Q: The target is bacterial peptide deformylase: MSVQGLVKFDNPILKKVLKPVKNFEDVENIISNMYDTMYENDGIGLAANQIGIDLNIIIVDLSHIDSNFHPKTYINGKILEKTGSKIMEEGCLSLPKIKLEVNRAEKIYFYYEDKNGNPFKEDLNGLLSTVIQHEMDHVNGRLIIDYASKIQKQQFLKTLQKLHE

The starting design is a 90-residue minibinder: SERLKREELERLQGQLRDAQRRWRAGEPTVPPEIAREAPRLIQDVIDQYERDAAAAGGNEPAINQAFFRAAVHIRFIVRLAAGEKIELLM

The predicted pose of the binder on its target:
């Protein structure tokens, strides 16, 4: 397996609502490439569209922050309920150098499937809840800059363009 | 190769000396207790990588994943020991 390149901030796939996985036999290589890409870029989460894949797959690994966490893959995820509110500064691997305070639910009730298609529902809170909400925004074609004012977003896009020059 | 991966992890481990040098020079750094634990924590990461690579039984994709995970963990510890703010990159 090899590290896949991250898509650039202006790639249209970052604006797509991603498709459900139906053939679970084909996802292992995609997931492996997602982990390699996330780790090479010091990430704690990734959605498949950040490596150009139009599928509802996200990964999270918080284990270097808290050893009670383990790497985990969530397929066909859907947030069923949101409660509470908290603000956290977030970055995005597809938006280098951009940081933004984002309001997230404190707790979520989250549906997902494992690599074999087995369904699960879990109550999640804390940092894991925040990361999953971020990655599910990618699944739904949203980026953290979509929460900024129009003027702030234009400034962020200007910054991103300069990094690619 | 396994040898090149191990050498890269040891290179990352060696970056801790620069972080500790900056702390001794009076630059903004992590509290002393974090700096004291960092060498042990990094060695634990390397030891875990070696166990994971051995358990993979020659499965190169699994070895690569264990390597990348260990590398990110060591970089995190070095940056923390240098007093750097940890960014939540998603």
């Amino acid at each position: 397996m090899s590290v896949q390149g991250l898509v650039k901030f202006d790639n249209p796939i970052l604006k797509k609502v991603l498709k459900p996985v139906k053939n679970f036999e084909d996802v292992e290589n995609i997931i492996s490439n997602m982990y390699d890409t996330m780790y090479e870029n010091d990430g704690i989460g990734l959605a498949a569209n950040q490596i150009g894949i139009d599928l509802n797959i996200i990964i999270v690994d918080l284990s270097h922050i808290d050893s009670n966490f383990h790497p985990k893959t969530y397929i066909n995820g859907k947030i069923l309920e949101k409660t509470g509110s908290k603000i956290m500064e977030e970055g995005c691997l597809s938006l280098p150098k951009i940081k933004l305070e984002v309001n997230r639910a404190e707790k979520i009730y989250f549906y997902y499937e494992d690599k074999n298609g087995n369904p699960f529902k879990e109550d999640l809170n804390g940092l894991l809840s925040t990361v999953i909400q971020h990655e599910m925004d990618h699944v739904n074609g949203r980026l953290i800059i979509d929460y900024a004012s129009k003027i702030q977003k234009q400034q962020f896009l200007k910054t991103l363009q300069k990094l690619h020059e | 190769s396994e040898r090149l991966k191990r050498e890269e992890l040891e290179r990352l481990q060696g970056q801790l000396r620069d972080a500790q040098r900056r702390w001794r020079a009076g630059e903004p750094t992590v509290p002393p207790e974090i700096a004291r634990e960092a060498p042990r924590l990094i060695q634990d990461v390397i030891d875990q990588y070696e166990r994971d690579a051995a358990a993979a039984g020659g499965n190169e994709p699994a070895i690569n994943q264990a390597f990348f995970r260990a590398a990110v963990h060591i970089r995190f510890i070095v940056r923390l020991a240098a007093g750097e703010k940890i960014e939540l990159l998603m």

How does it sit?

A: The binder's third helix lies against the target's Tyr35, Tyr39, Asp42 and His64. Its C-terminal tail runs alongside the target's Ile44 and Gly91, pairing backbone to backbone. All structures and outcomes here are predictions, with no affinity measurements behind them.

Q: What does Glu87Lys do in the tail?

A: Predicted affinity falls. Glu87 forms a salt bridge with the target's Lys99, whereas lysine finds no lasting partner, probably because the charges now repel. The starting design remains the working design.

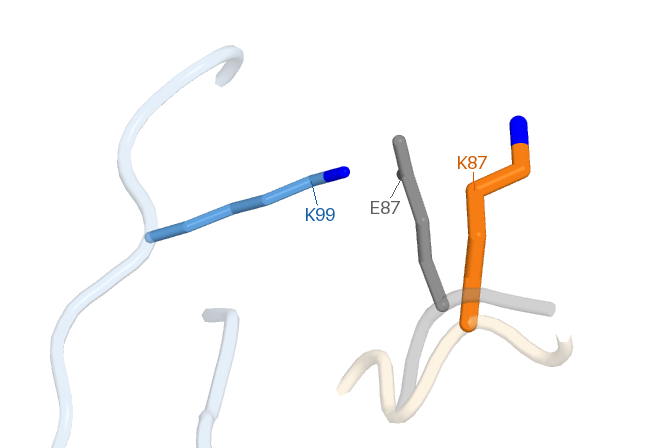
Glu87Lys beside the target's Lys99, with the old side chain gray, the new one orange and target residues blue. Throughout, dashed lines are the polar contacts of just the one model drawn; the description keeps to bonds found in a majority of the models.

Q: What about Pro28Ile, in a loop?

A: This candidate scores above the start and becomes the working design. Neither residue holds a contact with the target, so the contacts do not explain the gain.

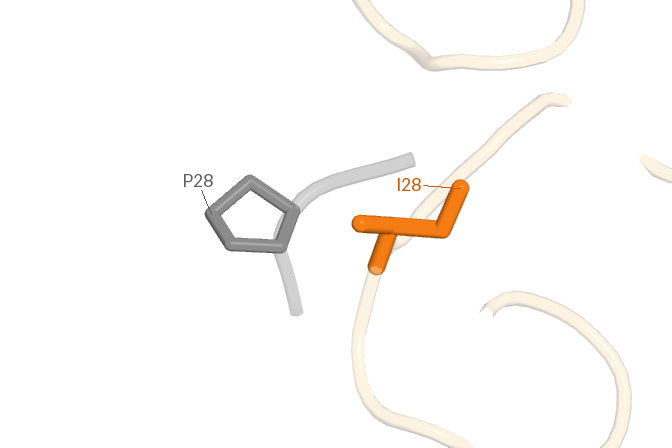
Pro28Ile, with the old binder laid onto the new pose and no target residue near enough to draw.

Q: And Arg69Tyr, on the third helix?

A: It is computed to be strongly unfavorable and is dropped. Arg69 rests against the target's Tyr39 and Pro71, forms a salt bridge with Asp61 and hydrogen-bonds to Ser63. With tyrosine the binder cannot be placed reliably, plausibly because a neutral ring cannot replace that long, charged reach.

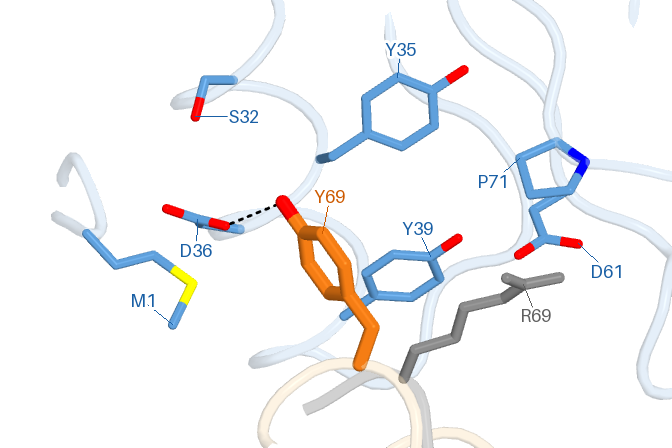
Arg69Tyr with the target's Tyr39, Asp61 and Pro71.

Q: How do Phe68Trp, Arg75Ala and Leu89Gln fare together?

A: They score far below the working design, which stands. Beforehand, Phe68 touches the target's Met1, Val3, Tyr39 and Glu40, Arg75 pairs with Asp42, and Leu89 lies against Gly91 and Leu93. Afterward the binding mode is uncertain, and no single substitution can be blamed.

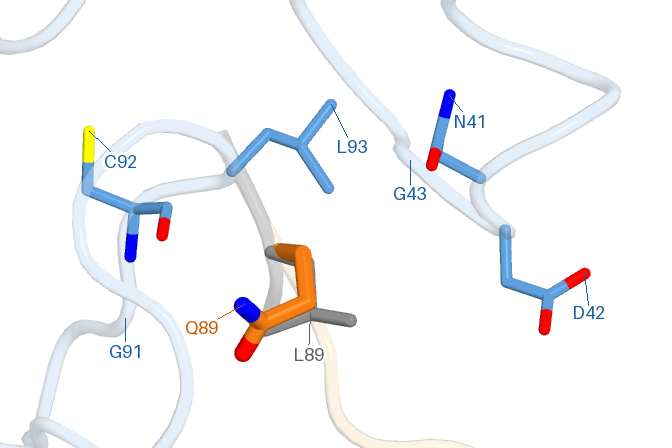
Leu89Gln near the target's Gly91, Cys92 and Leu93.

Q: What happens with Phe76Glu, on the third helix?

A: Predicted affinity drops sharply, so phenylalanine stays. Its ring covers the target's His64 and Ile65, while glutamate reaches only His64. The binder's Arg69 also loses its links to Asp61 and Ser63. This patch seems to prefer a nonpolar cover to a negative charge.

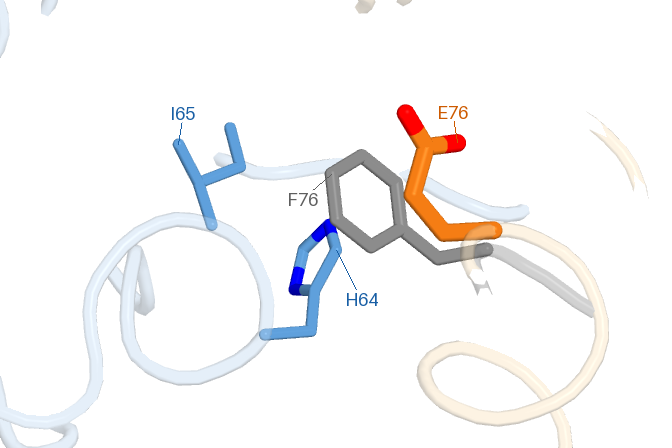
Phe76Glu beside the target's His64 and Ile65.

Q: And His73Phe, one turn earlier?

A: The score is essentially unchanged, and histidine is retained. Both rings meet the target's His64, and phenylalanine adds Ser63. The binder's Gln65 and Arg69 gain hydrogen bonds to the Ser32 backbone and Tyr39, respectively, without net benefit. Either ring appears adequate.

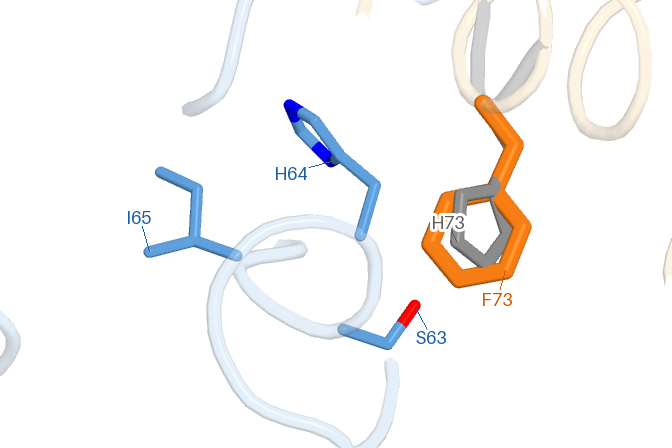
His73Phe with the target's Ser63, His64 and Ile65.

Q: What does Arg75Met do on that helix?

A: The candidate is predicted to bind much more weakly and is set aside. Methionine is long but uncharged, so it cannot keep the salt bridge to the target's Asp42, and no dependable pose emerges. Loss of this charge might also contribute to the earlier result involving Arg75Ala.

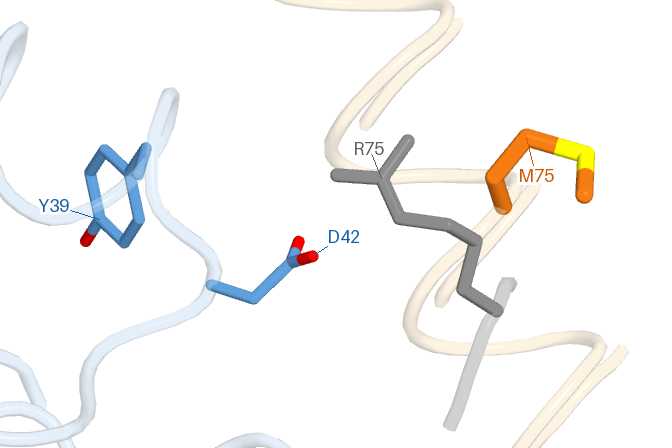
Arg75Met near the target's Tyr39 and Asp42.

Q: What about Leu88Asp, in the tail?

A: It is far inferior by the score, and leucine stays. Leu88 nestles against the target's Ile44 and Met88 while its backbone bonds to Gly91. With aspartate the docking becomes uncertain, probably because burying a charge among these greasy side chains is costly.

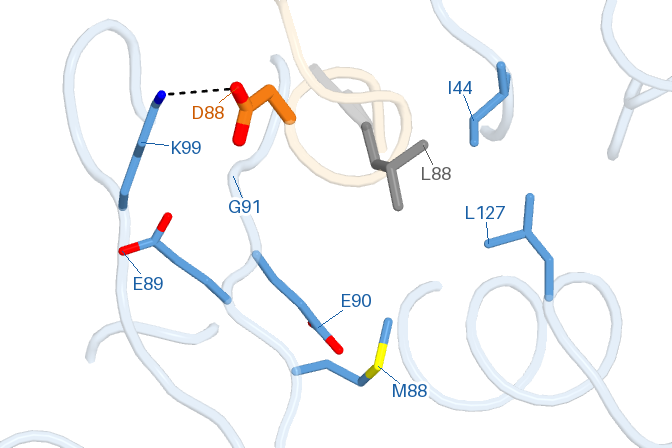
Leu88Asp among the target's Ile44, Met88 and Gly91.

Q: How does Val72Phe fare, on the third helix?

A: Predicted affinity rises greatly, making this the working design. Valine touches the target's Tyr39 and His64, and phenylalanine extends to Asp42 as well, perhaps filling the space more fully. The binder's Arg75 gains a hydrogen bond to the Tyr39 backbone, its Gln65 shifts from Tyr39 to Tyr35, and its Phe76 leaves Ile65.

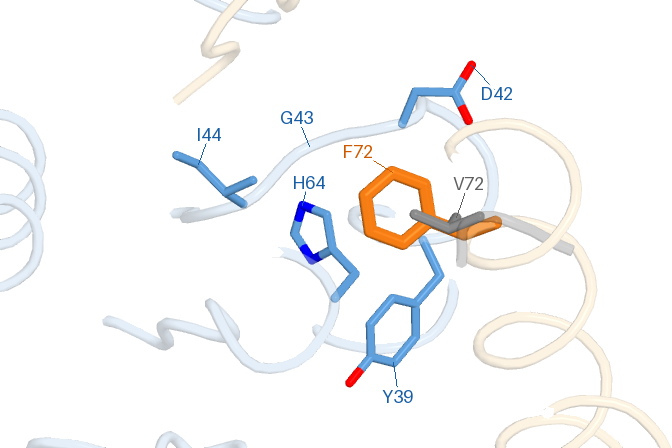
Val72Phe among the target's Tyr39, Asp42 and His64.

Q: And Phe72Gln at the same position?

A: It scores far below phenylalanine, which is kept. The ring's fit against the target's Tyr39, Asp42 and His64 gives way to an unreliable pose. A polar amide seems poorly suited to a spot that both valine and phenylalanine can occupy.

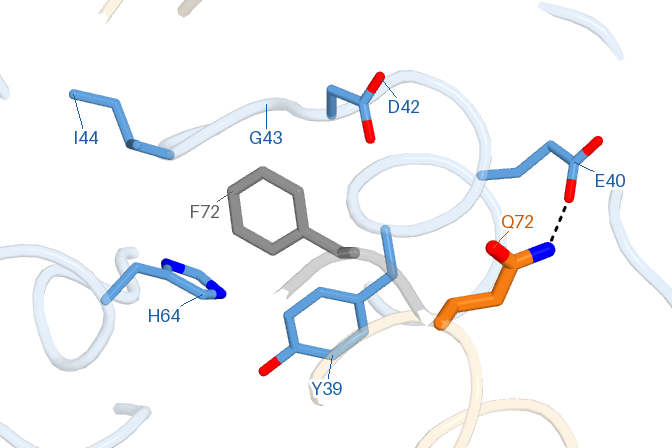
Phe72Gln with the target's Tyr39, Asp42 and His64.

Q: What does Leu89Ile do in the tail?

A: Predicted affinity holds about level, so leucine remains. Isoleucine preserves the backbone bond to the target's Ile44 and the contacts with Gly91 and Leu93, adding Cys92. The binder's neighboring residues gain some packing, but its Met90 loses a hydrogen bond to Gln50. Either isomer seems to fit.

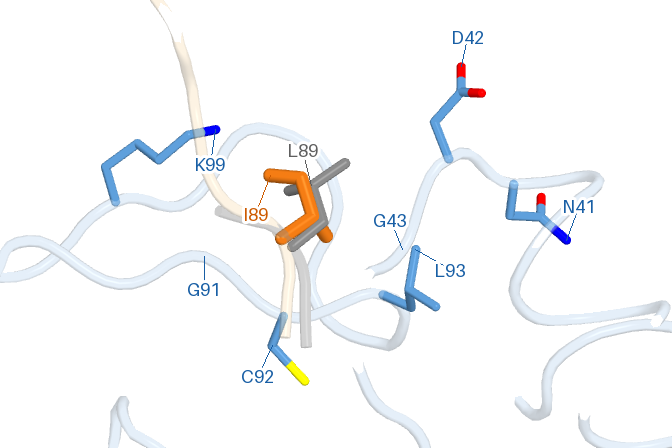
Leu89Ile beside the target's Gly91, Cys92 and Leu93.

Q: What about Asn64Lys, on the third helix?

A: It is computed to be highly unfavorable and is discarded. Asparagine only grazes the target's Asp36, and lysine grazes Asp36 and Val3. The binder's Gln65 even gains hydrogen bonds to Asp36 and the Ser32 backbone, so the contacts leave this loss unexplained.

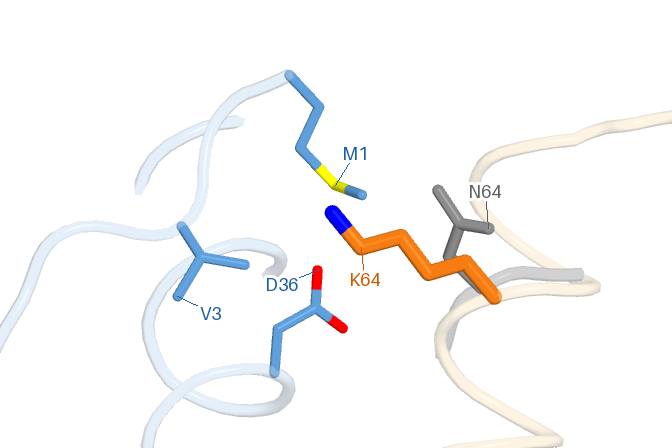
Asn64Lys near the target's Met1, Val3 and Asp36.

Q: How do Thr29Lys, Phe72Ala and Leu89Gln fare together?

A: They roughly tie with the working design and are not adopted. Binder position 29 has no steady partner either way. Ala72 keeps the target's Tyr39 but loses Asp42 and His64, while the binder's Phe76 regains Ile65. Gln89 retains leucine's contacts and adds a hydrogen bond to the Cys92 backbone. Gains may offset losses, though the effects cannot be separated. In this combination, a ring at 72 is dispensable.

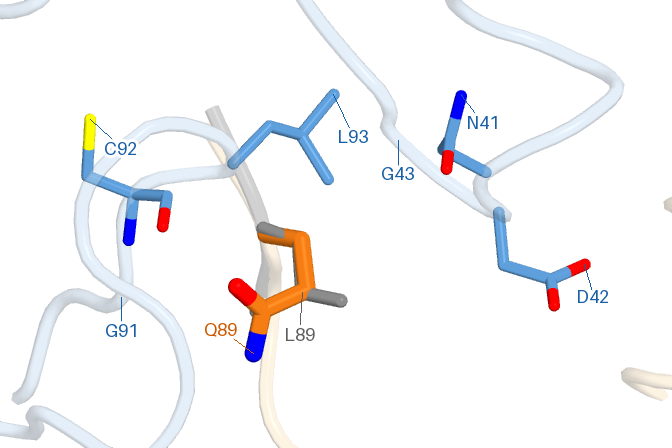
Leu89Gln with the target's Gly91, Cys92 and Leu93.

Q: What happens with Met90Arg, at the C-terminus?

A: Predicted affinity falls steeply, and methionine stays. Met90 sits among the target's Ile44, Glu90, Val131 and His134, with its backbone bonded to Gln50, Gly91 and Leu93. Arginine keeps only the Leu93 bond, and the binder's Leu89 loses its packing too. The pocket probably suits a flexible, nonpolar side chain better than a bulky, charged one.

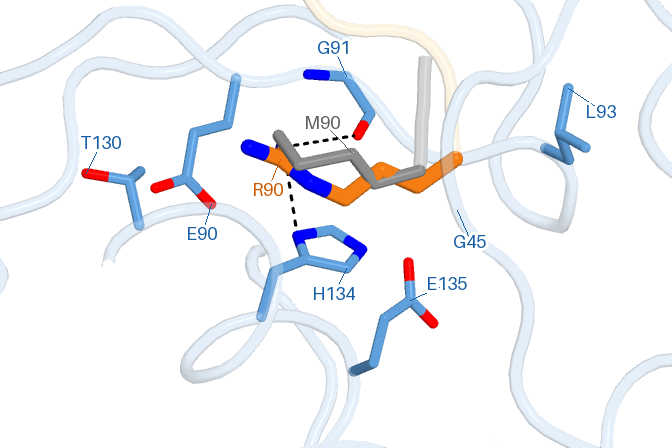
Met90Arg near the target's Glu90, Gly91, Leu93 and His134.

Q: And Arg69Pro, on the third helix?

A: The candidate is inferior by the score and is not kept. Proline still touches the target's Tyr39 but gives up Asp61, Ser63 and Pro71, and the binder's Gln65 loses Tyr35. Proline may strain the helix, and like tyrosine it lacks arginine's charge.

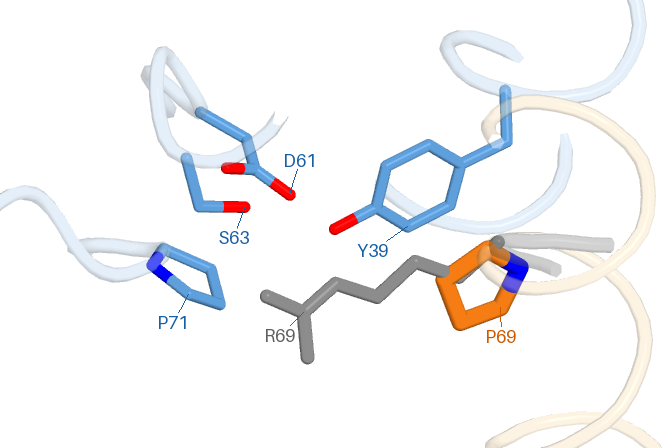
Arg69Pro with the target's Tyr39, Asp61, Ser63 and Pro71.

Q: What does Glu87Asp do in the tail?

A: The score hardly moves, and glutamate is retained. Aspartate keeps the salt bridge to the target's Lys99, although it lies near the like-charged Glu89. Alongside the lysine result, this suggests that charge matters more than length here.

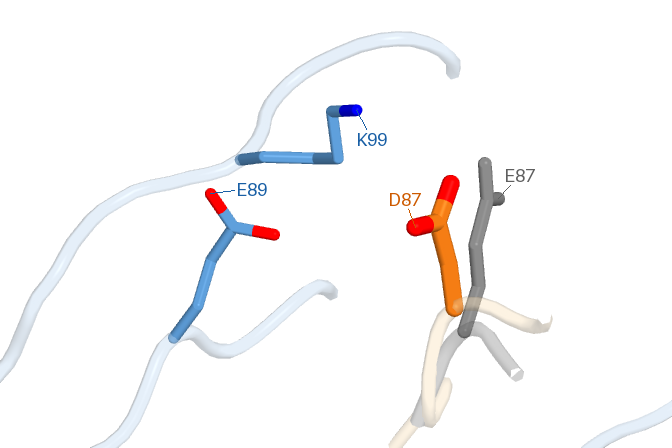
Glu87Asp near the target's Glu89 and Lys99.

Q: How do Gln13Arg, Gln65Arg and Phe68Tyr fare together?

A: The candidate is predicted to bind more tightly and becomes the working design. Position 13, on the first helix, makes no steady target contact before or after. Arg65 keeps glutamine's contact with the target's Tyr35 and adds a hydrogen bond to Ser32. Tyr68 meets the same Val3, Asp36, Tyr39 and Glu40 as phenylalanine. The new bond may help, but the gain belongs to the group.

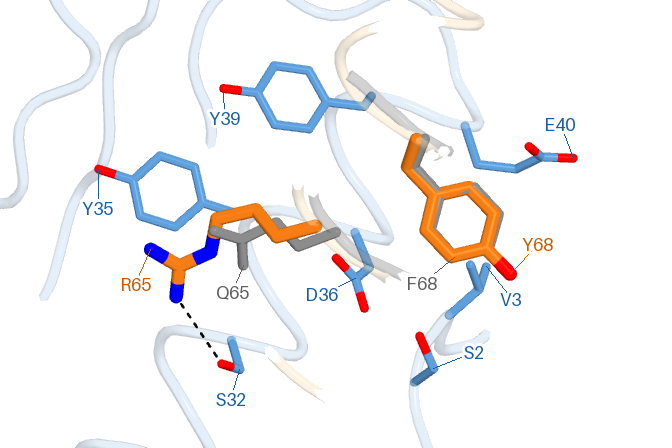
Phe68Tyr and Gln65Arg with the target's Val3, Ser32, Tyr35, Asp36, Tyr39 and Glu40.

Q: Which design is best overall?

A: That candidate, carrying Gln13Arg, Pro28Ile, Gln65Arg, Phe68Tyr and Val72Phe. It scores far above the start, and its interface is predicted with confidence.

Its sequence is: SERLKREELERLRGQLRDAQRRWRAGEITVPPEIAREAPRLIQDVIDQYERDAAAAGGNEPAINRAFYRAAFHIRFIVRLAAGEKIELLM

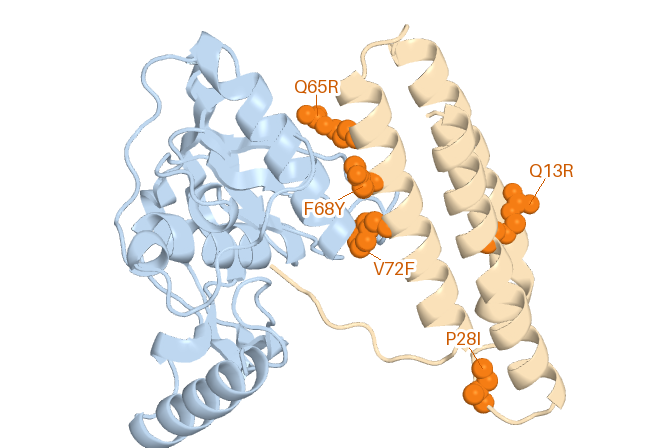
The final complex, target pale blue and binder pale orange, with side chains that differ from the start as orange spheres.

Q: What does this target want from a binder?

A: The predictions favor a helix combining charged anchors with nonpolar cover, plus a tail that pairs with the target's backbone. On the helix, they favor Arg69 toward the target's Asp61 and Arg75 toward Asp42, which the untested binder residue Arg79 also engages. Phenylalanine is favored at binder positions 72 and 76, around the target's Tyr39 and His64, though alanine at 72 is tolerated in one combination. Either tested ring serves at 73, while Arg65 and Tyr68 have support only as part of a group.

In the tail, they favor an acid at 87 facing the target's Lys99, leucine at 88 against Ile44, and methionine at 90 in the pocket by Val131 and His134. Binder position 89 is more permissive, with its backbone bond surviving side-chain changes.

They disfavor replacing Arg69 or Arg75 with neutral residues, reversing the charge at 87, introducing charge at 76, 88 or 90, and placing glutamine at 72 or lysine at 64.